# Reading the interface of a minibinder, mutation by mutation

The target was a pyridoxamine 5'-phosphate oxidase family protein from Hyphomicrobiales. Its site combined a helix, neighboring strands and a long, proline-rich loop.

Target sequence: MIVRTLSTLECTTVLTMNRLAHLACSQGGQPYIVTINYAYADSHLYAFSLLGKKIEWLRANPLVCVQIHEPAQGRGWRSVVVDGHYEELSNRVGYEAAERHACLLLSRHFDWWEPGGLKPDMPPISDHSPPHVFYRILVEQVSGREARE

The starting minibinder had 92 residues: DNLLKKKIKIGDFKLYVFVVPEFDDDDDDDDDIVTVNGLILVMKTLDNGLTRFSGIYGYQDEIPEDEYSEEKVFELIEKVAEEIAEELEKEQ

Predicted structure:
Amino acid sequence: MIVRTLSTLECTTVLTMNRLAHLACSQGGQPYIVTINYAYADSHLYAFSLLGKKIEWLRANPLVCVQIHEPAQGRGWRSVVVDGHYEELSNRVGYEAAERHACLLLSRHFDWWEPGGLKPDMPPISDHSPPHVFYRILVEQVSGREARE
Amino acid sequence: DNLLKKKIKIGDFKLYVFVVPEFDDDDDDDDDIVTVNGLILVMKTLDNGLTRFSGIYGYQDEIPEDEYSEEKVFELIEKVAEEIAEELEKEQ
């Protein structure tokens, strides 16, 4: 295996061509990592979430790290790491266009909930109205590595 | 040009609908359409009053511009919402 550093353009390509990421947030020095579906545009990762632990932690500390893994031929892979900043879009004055954009980008990735939507096994929660947020992560720094056979 | 939002209740399901209509600006001139893309979040109210995440679904449609209205969009989505609720009920 030969490992090399990706250029910024190669990192941006990985962000654009993928839909699944690992989002790391933290509270009081404790890390928390979850898998998210996202769509990349204009230096932002756009996403949708239910209210819960992740969103509570992101509201308290918006600094995040996001990792995208892209398998390649054989045992090869690419891995991109984003240092970023959480920004909530729903129910915020002045963010209506960004919320619309998030919805549009995410809805165009229809195949990630085929054949009957995404149904994670989650415990029941209190009835919130609304139970969700659209958000984005500003990409402040990006770095990447590639392993090739 | 705006994000359209609606909450639909079918039995114990609450469906939160978000749709973006896009009007054809590429000047084809022959057949003007409105492309509708959206997300449908489904929550189920349980007997104990809590809610459970039941799924998130994509929605895509094309509507002739001369037939387009927000009312028309929501009529189409209500039919899809009924189908989703029926499918989820079978998966008990």
């Amino acid at each position: 295996m030969i490992v090399r550093t990706l250029s910024t353009l190669e990192c941006t390509t990985v962000l654009t061509m993928n839909r699944l990421a690992h989002l790391a947030c933290s509270q009081g020095g404790q890390p928390y990592i979850v898998t998210i579906n996202y769509a990349y545009a204009d230096s932002h990762l756009y996403a949708f979430s239910l209210l819960g632990k992740k969103i509570e932690w992101l509201r308290a500390n918006p600094l995040v790290c996001v990792q995208i893994h892209e398998p390649a031929q054989g045992r090869g892979w690419r891995s991109v790491v984003v240092d970023g900043h959480y920004e909530e879009l729903s129910n915020r004055v002045g963010y209506e266009a960004a919320e619309r954009h998030a919805c549009l980008l995410l809805s165009r990735h229809f195949d990630w909930w085929e054949p009957g939507g995404l149904k994670p096994d989650m415990p029941p929660i209190s009835d919130h109205s609304p139970p969700h947020v659209f958000y984005r992560i500003l990409v402040e720094q990006v770095s990447g590595r590639e392993a090739r056979e | 040009d705006n994000l359209l939002k609606k909450k639909i209740k079918i039995g114990d399901f609450k469906l939160y609908v978000f749709v973006v209509p896009e009007f054809d600006d590429d000047d084809d001139d022959d057949d003007d359409i409105v492309t509708v893309n959206g997300l449908i979040l489904v929550m189920k109210t349980l007997d104990n009053g809590l809610t459970r995440f039941s799924g998130i679904y994509g929605y895509q449609d094309e509507i002739p511009e001369d037939e387009y209205s927000e009312e028309k969009v929501f009529e189409l989505i209500e039919k899809v919402a009924e189908e989703i609720a029926e499918e989820l009920e079978k998966e008990q």

Every structure and every change in binding here was computed, not measured. Each design was compared with its parent, the best design up to that point.

## 1. N2Y + K5Y

Binder Asn2 grazed the target's Arg100, while Lys5 formed a salt bridge with its Glu99. With tyrosines at both positions, the design was predicted to bind far worse and was dropped. No reliable pose emerged. Losing the charge pair may have mattered, as may the added bulk.

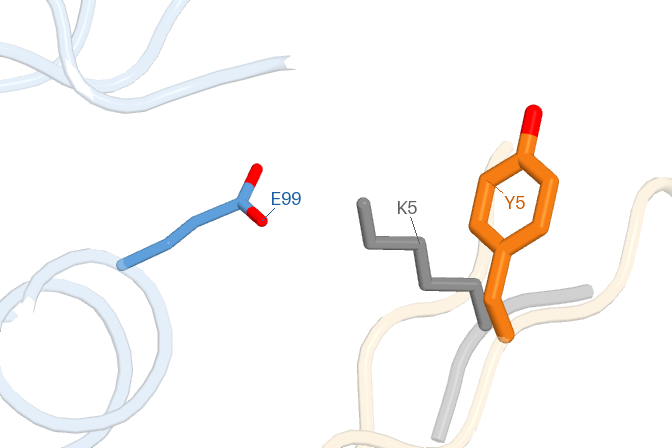
K5Y overlaid on the parent's pose near target Glu99, with the old side chain gray, the new one orange and target residues blue. Each close-up shows one of several predicted models, with close polar atoms joined by dashes; the text counts only contacts that most of the models share.

## 2. T51L

Binder Thr51 made a backbone hydrogen bond with target Ile125 and rested against Asp127. Leucine was predicted to strengthen binding, and this design became the parent. The contacts stayed the same, leaving the gain unexplained, though a larger nonpolar side chain might cover the target's loop better.

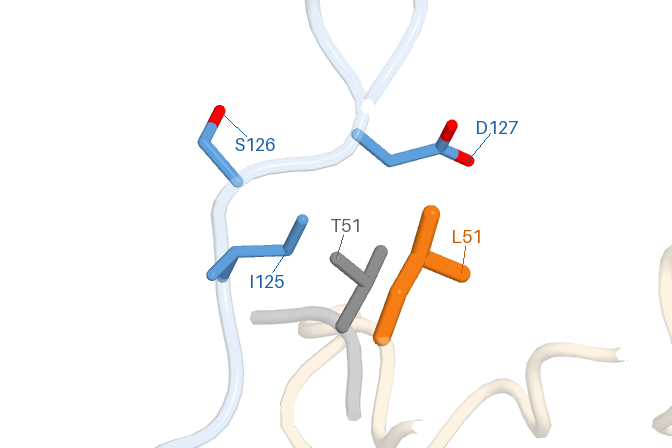
T51L beside target Ile125, Ser126 and Asp127.

## 3. L41S + M43F

Binder Leu41 lay against the target's Phe48, Leu50 and His132, and Met43 against its Ile125 and Pro131. Predicted affinity was essentially unchanged, so the parent stayed. Ser41 hydrogen-bonded to His132, while Phe43 added contact with target Leu50 and His132. The ring may have made up for packing that serine gave away.

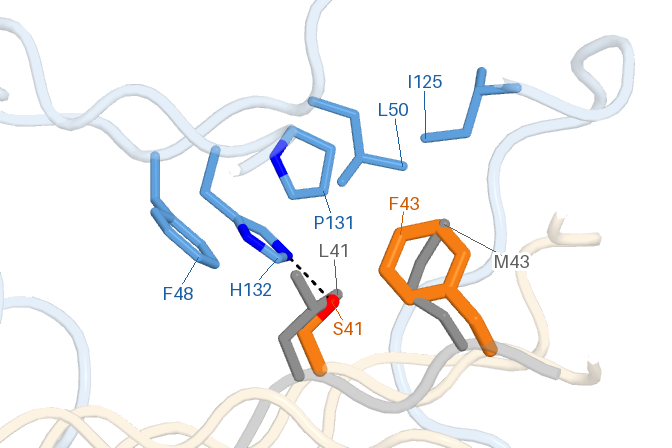
L41S + M43F among target Phe48, Leu50, Ile125, Pro131 and His132.

## 4. L39V + E91L

Binder Leu39 touched the target's Cys103, Leu106, Ser107, Phe110 and Phe134, whereas Glu91 had no lasting contact. The pair was computed to be unfavorable and was discarded. Val39 reached only Cys103 and Ser107, and Leu91 found no steady partner. Shortening position 39 was the likelier cause, although it was not tested alone.

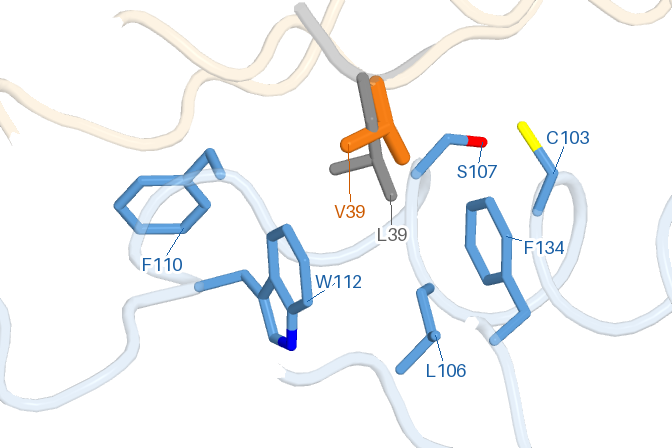
L39V with target Cys103, Leu106, Ser107, Phe110, Trp112 and Phe134.

## 5. N2Q + K14R

Binder Asn2 brushed target Arg100, and Lys14 paired with target Asp127. The predicted effect was neutral, and neither mutation was kept. Gln2 still only brushed Arg100, while Arg14 gave up the salt bridge and grazed Ile125. That charge pair appeared dispensable.

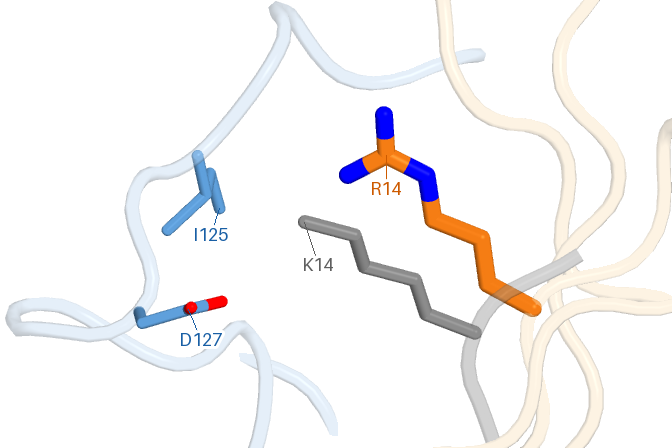
K14R near target Ile125 and Asp127.

## 6. L41S + I56L

Binder Leu41 contacted the target's Phe48, Leu50 and His132, and Ile56 its Phe48 and Phe110. This combination was predicted to bind better and became the parent, carrying T51L with it.

The pose shifted. Ser41 hydrogen-bonded to His132, while Leu56 packed against Phe48, Trp112 and Glu114 and made a backbone hydrogen bond with Glu114. Binder Tyr16 and Phe18 also reached target Pro130. Leucine, which branches farther from the backbone than isoleucine, may have let the strand settle against the loop, but neither mutation could be credited alone.

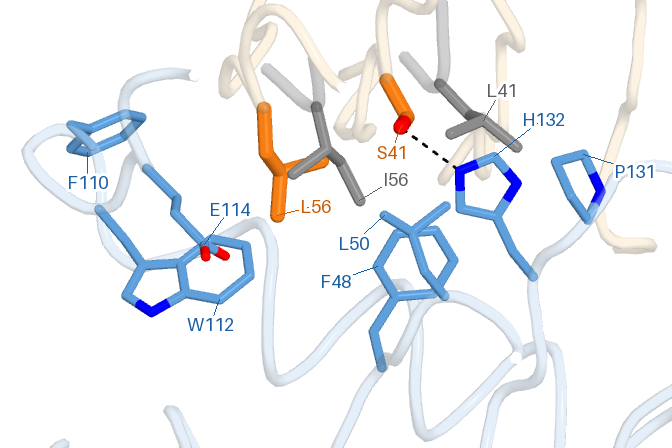
L41S + I56L with target residues including Phe48, Trp112, Glu114 and His132.

## 7. F18R + L39K

Binder Phe18 and Leu39 both leaned on the target's Phe48 and Phe134. Phe18 also met Pro130 and His132, and Leu39 met Ser107 and Trp112. Predicted affinity was far lower, and the design was set aside. It yielded no dependable pose, plausibly because burying positive charges against an aromatic surface is costly.

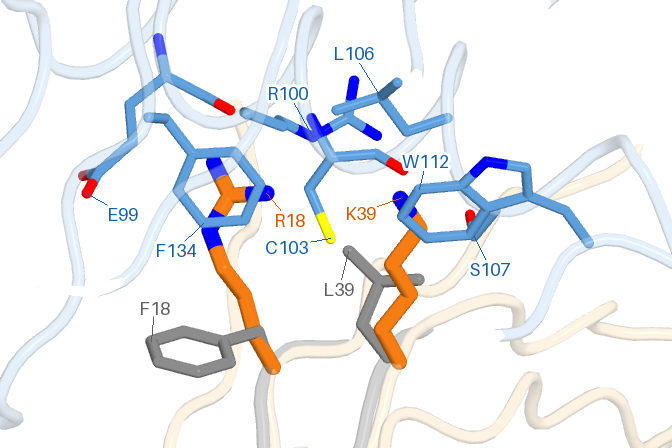
F18R + L39K overlaid on the parent's pose, with target residues including Cys103, Ser107, Trp112 and Phe134.

## 8. D1G + Q60N

Binder Asp1 hydrogen-bonded through its backbone to target Arg100, and Gln60 rested on target Phe110. The design was predicted to bind about as well as the parent, which was retained. Gly1 kept the bond, which needed no side chain. The shorter Asn60 only skimmed Ser107, Phe110 and Trp112, apparently at little cost.

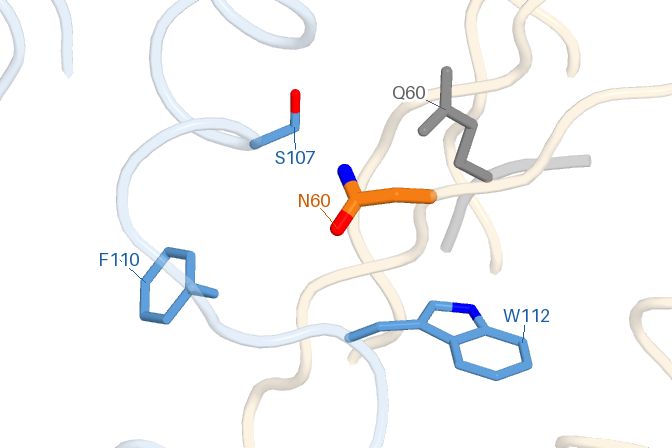
Q60N near target Ser107, Phe110 and Trp112.

## 9. R52W

Binder Arg52 lay against target Asp121 and formed a salt bridge with it. Tryptophan was predicted to weaken binding and was not adopted. It made no persistent contact with the target, suggesting that this acidic spot favored a flexible, positive partner over a large ring.

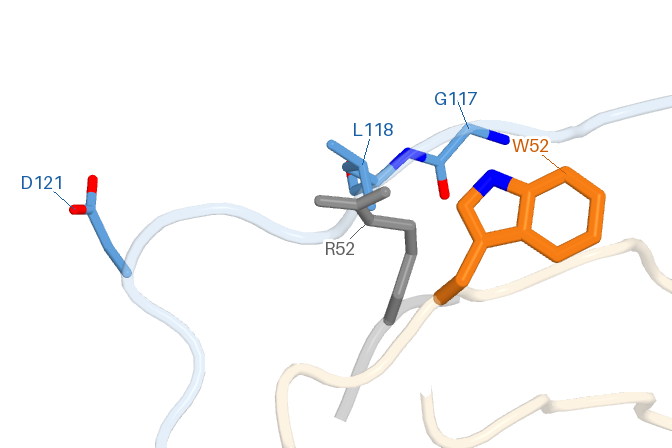
R52W near target Gly117, Leu118 and Asp121.

## 10. Y16D

Binder Tyr16 covered the target's Pro130, Pro131 and His132. For aspartate the predicted effect was negative, so tyrosine stayed. The pose moved, and Asp16 touched only His132. Aromatic rings stack well against prolines, and a short carboxylate probably could not replace that packing.

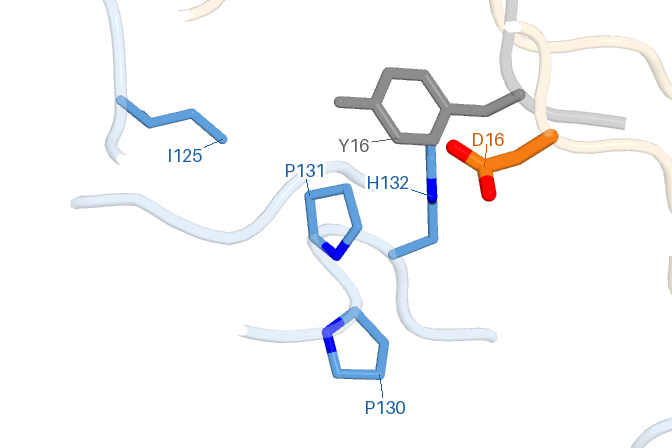
Y16D beside target Ile125, Pro130, Pro131 and His132.

## 11. L50V

The binder's Leu50 sat against the target's Asp121 and Met122. Valine left predicted affinity about where it was, and the parent stood. Val50 held on to Asp121 but lost Met122, so the extra reach of leucine seemed to matter little here.

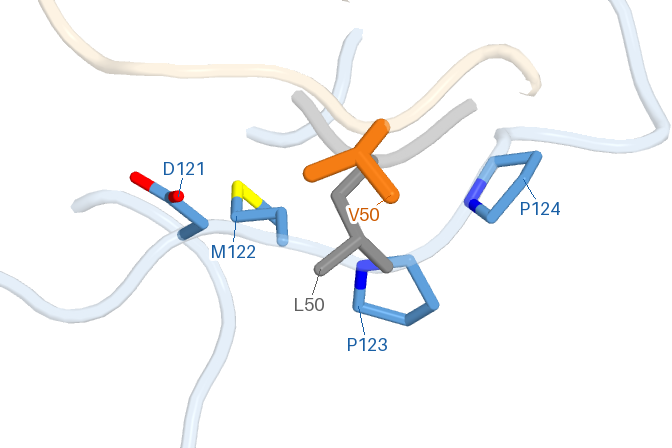
Binder L50V along target Asp121, Met122, Pro123 and Pro124.

## 12. L39A + L56M

Binder Leu39 and Leu56 both touched the target's Phe48 and Trp112. Leu39 also reached Ser107 and Phe134, and Leu56 bonded to the Glu114 backbone. The design was predicted to bind worse and was not pursued. Ala39 retained only Trp112, while Met56 met Phe48 and Trp113 but lost the backbone bond. Either loss could have been responsible.

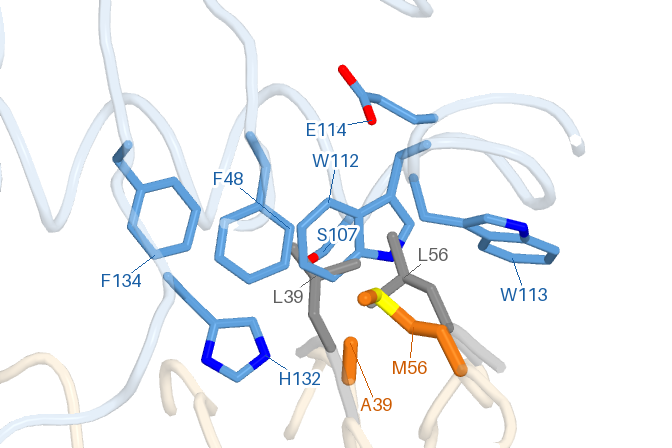
L39A + L56M among target residues including Phe48, Trp112, Trp113, Glu114 and Phe134.

## 13. L39W + S54P

Binder Leu39 nestled among the target's Phe48, Ser107, Trp112 and Phe134, and Ser54 made a backbone hydrogen bond with its Gly116. These mutations were computed to be strongly unfavorable, and the parent remained.

Trp39 lay instead against Leu106, Ser107 and Phe110. Pro54 lost steady contact, and binder Leu56 lost its bond to Glu114. Proline lacks a backbone NH and tends to disrupt strand pairing, though the bulk of tryptophan may also have contributed.

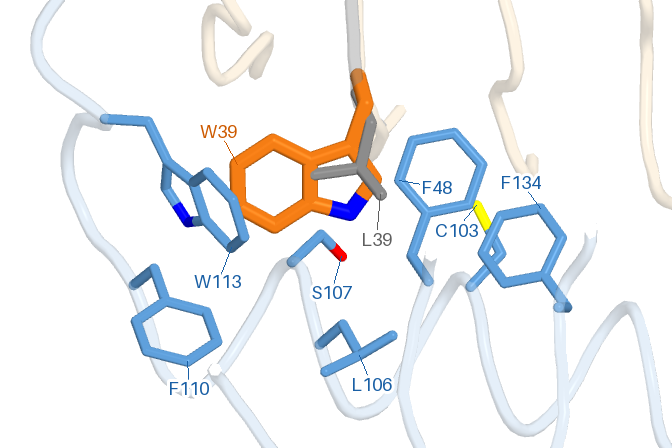
L39W with target residues including Phe48, Leu106, Ser107, Phe110 and Phe134.

## 14. Y16I

In the parent, binder Tyr16 spanned target Pro130, Pro131 and His132. With isoleucine, predicted affinity was much lower, and the mutation was discarded. The pose shifted, and Ile16 kept Pro131 and His132, but both it and binder Phe18 missed Pro130. Together with Y16D, this suggested that the ring's shape and reach mattered beyond simple hydrophobicity.

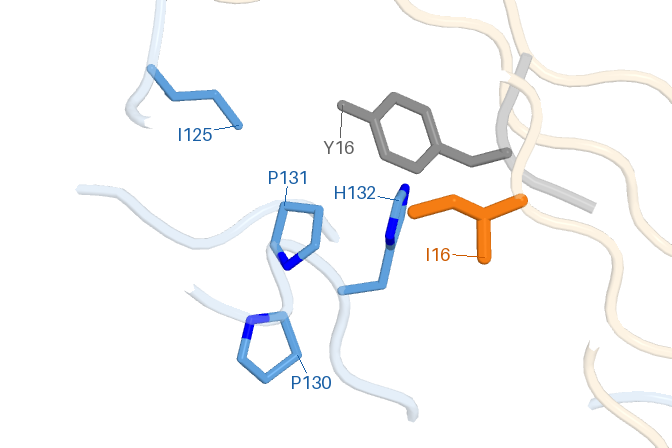
Y16I beside target Ile125, Pro130, Pro131 and His132.

## 15. L51A

Binder Leu51 by now packed against target Ile125 and made a backbone hydrogen bond with Met122. Alanine was predicted to weaken binding, so leucine stayed. In a shifted pose, Ala51 bonded to the Ile125 backbone and touched Asp127, as threonine once had. Both smaller residues thus fared worse than leucine, perhaps because they covered less of the loop.

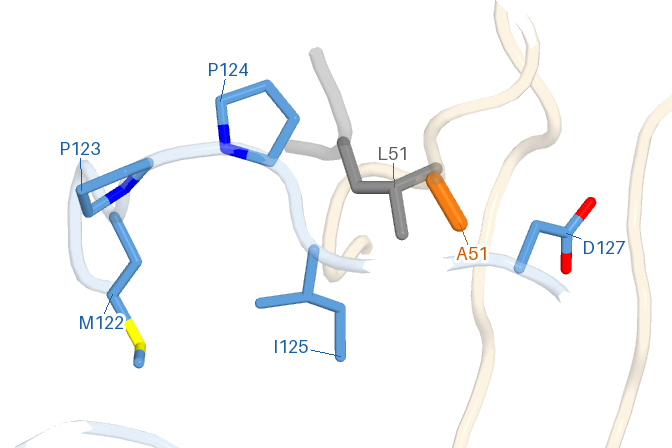
L51A along target Met122, Pro123, Pro124, Ile125 and Asp127.

## 16. Y16I + L39A

Binder Tyr16 lay over the target's Pro130, Pro131 and His132, and Leu39 against its Phe48, Ser107, Trp112 and Phe134. The predicted effect was strongly negative, and the parent was kept. The pose moved, leaving Ile16 with only Pro131 and Ala39 with only Trp112. Y16I alone had already brought a large predicted loss, so alanine's share was unclear.

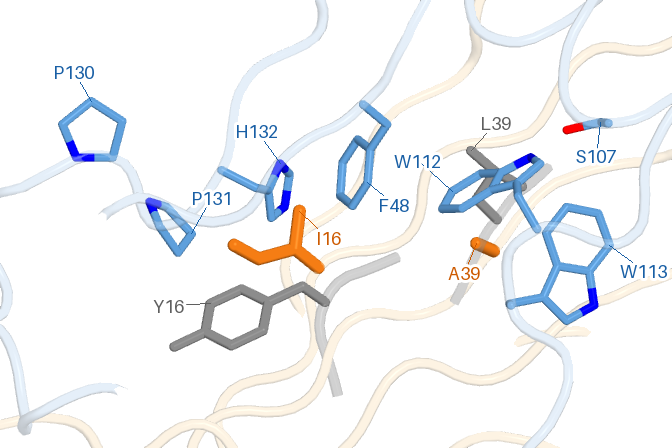
Y16I + L39A with target residues including Phe48, Trp112, Pro130, Pro131 and His132.

## What the target wanted

The best design overall was design 6, which differed from the start by L41S + T51L + I56L. It was predicted to bind far better than the starting minibinder, and its interface was modelled with confidence.

Final sequence: DNLLKKKIKIGDFKLYVFVVPEFDDDDDDDDDIVTVNGLISVMKTLDNGLLRFSGLYGYQDEIPEDEYSEEKVFELIEKVAEEIAEELEKEQ

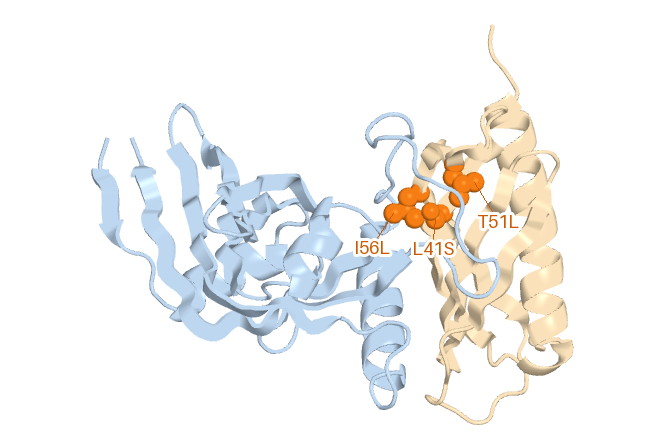
The final complex, with the target pale blue, the binder pale orange and the side chains that differ from the start as orange spheres.

The clearest lessons came from single mutations. The predictions favored tyrosine at binder position 16 over the target's Pro130 and Pro131, leucine at 51 against its Ile125, and arginine at 52 opposite its Asp121.

Paired mutations gave less certain guidance. They favored nonpolar Phe18 and Leu39 against the target's Phe48 and Phe134, and every design that replaced Leu39 was predicted to bind worse. They also favored Ser41, bonded to target His132, together with Leu56, and intact backbone bonds from binder positions 54 and 56 to target Gly116 and Glu114. Lys5 opposite target Glu99 seemed worth keeping, while binder positions 1, 14, 50 and 60 tolerated the substitutions tried.

The predictions argued against putting charges on the aromatic patch, shrinking the side chains at 16, 39 or 51, replacing Arg52 with a bulky ring, and placing proline in the strand that paired with the target's loop.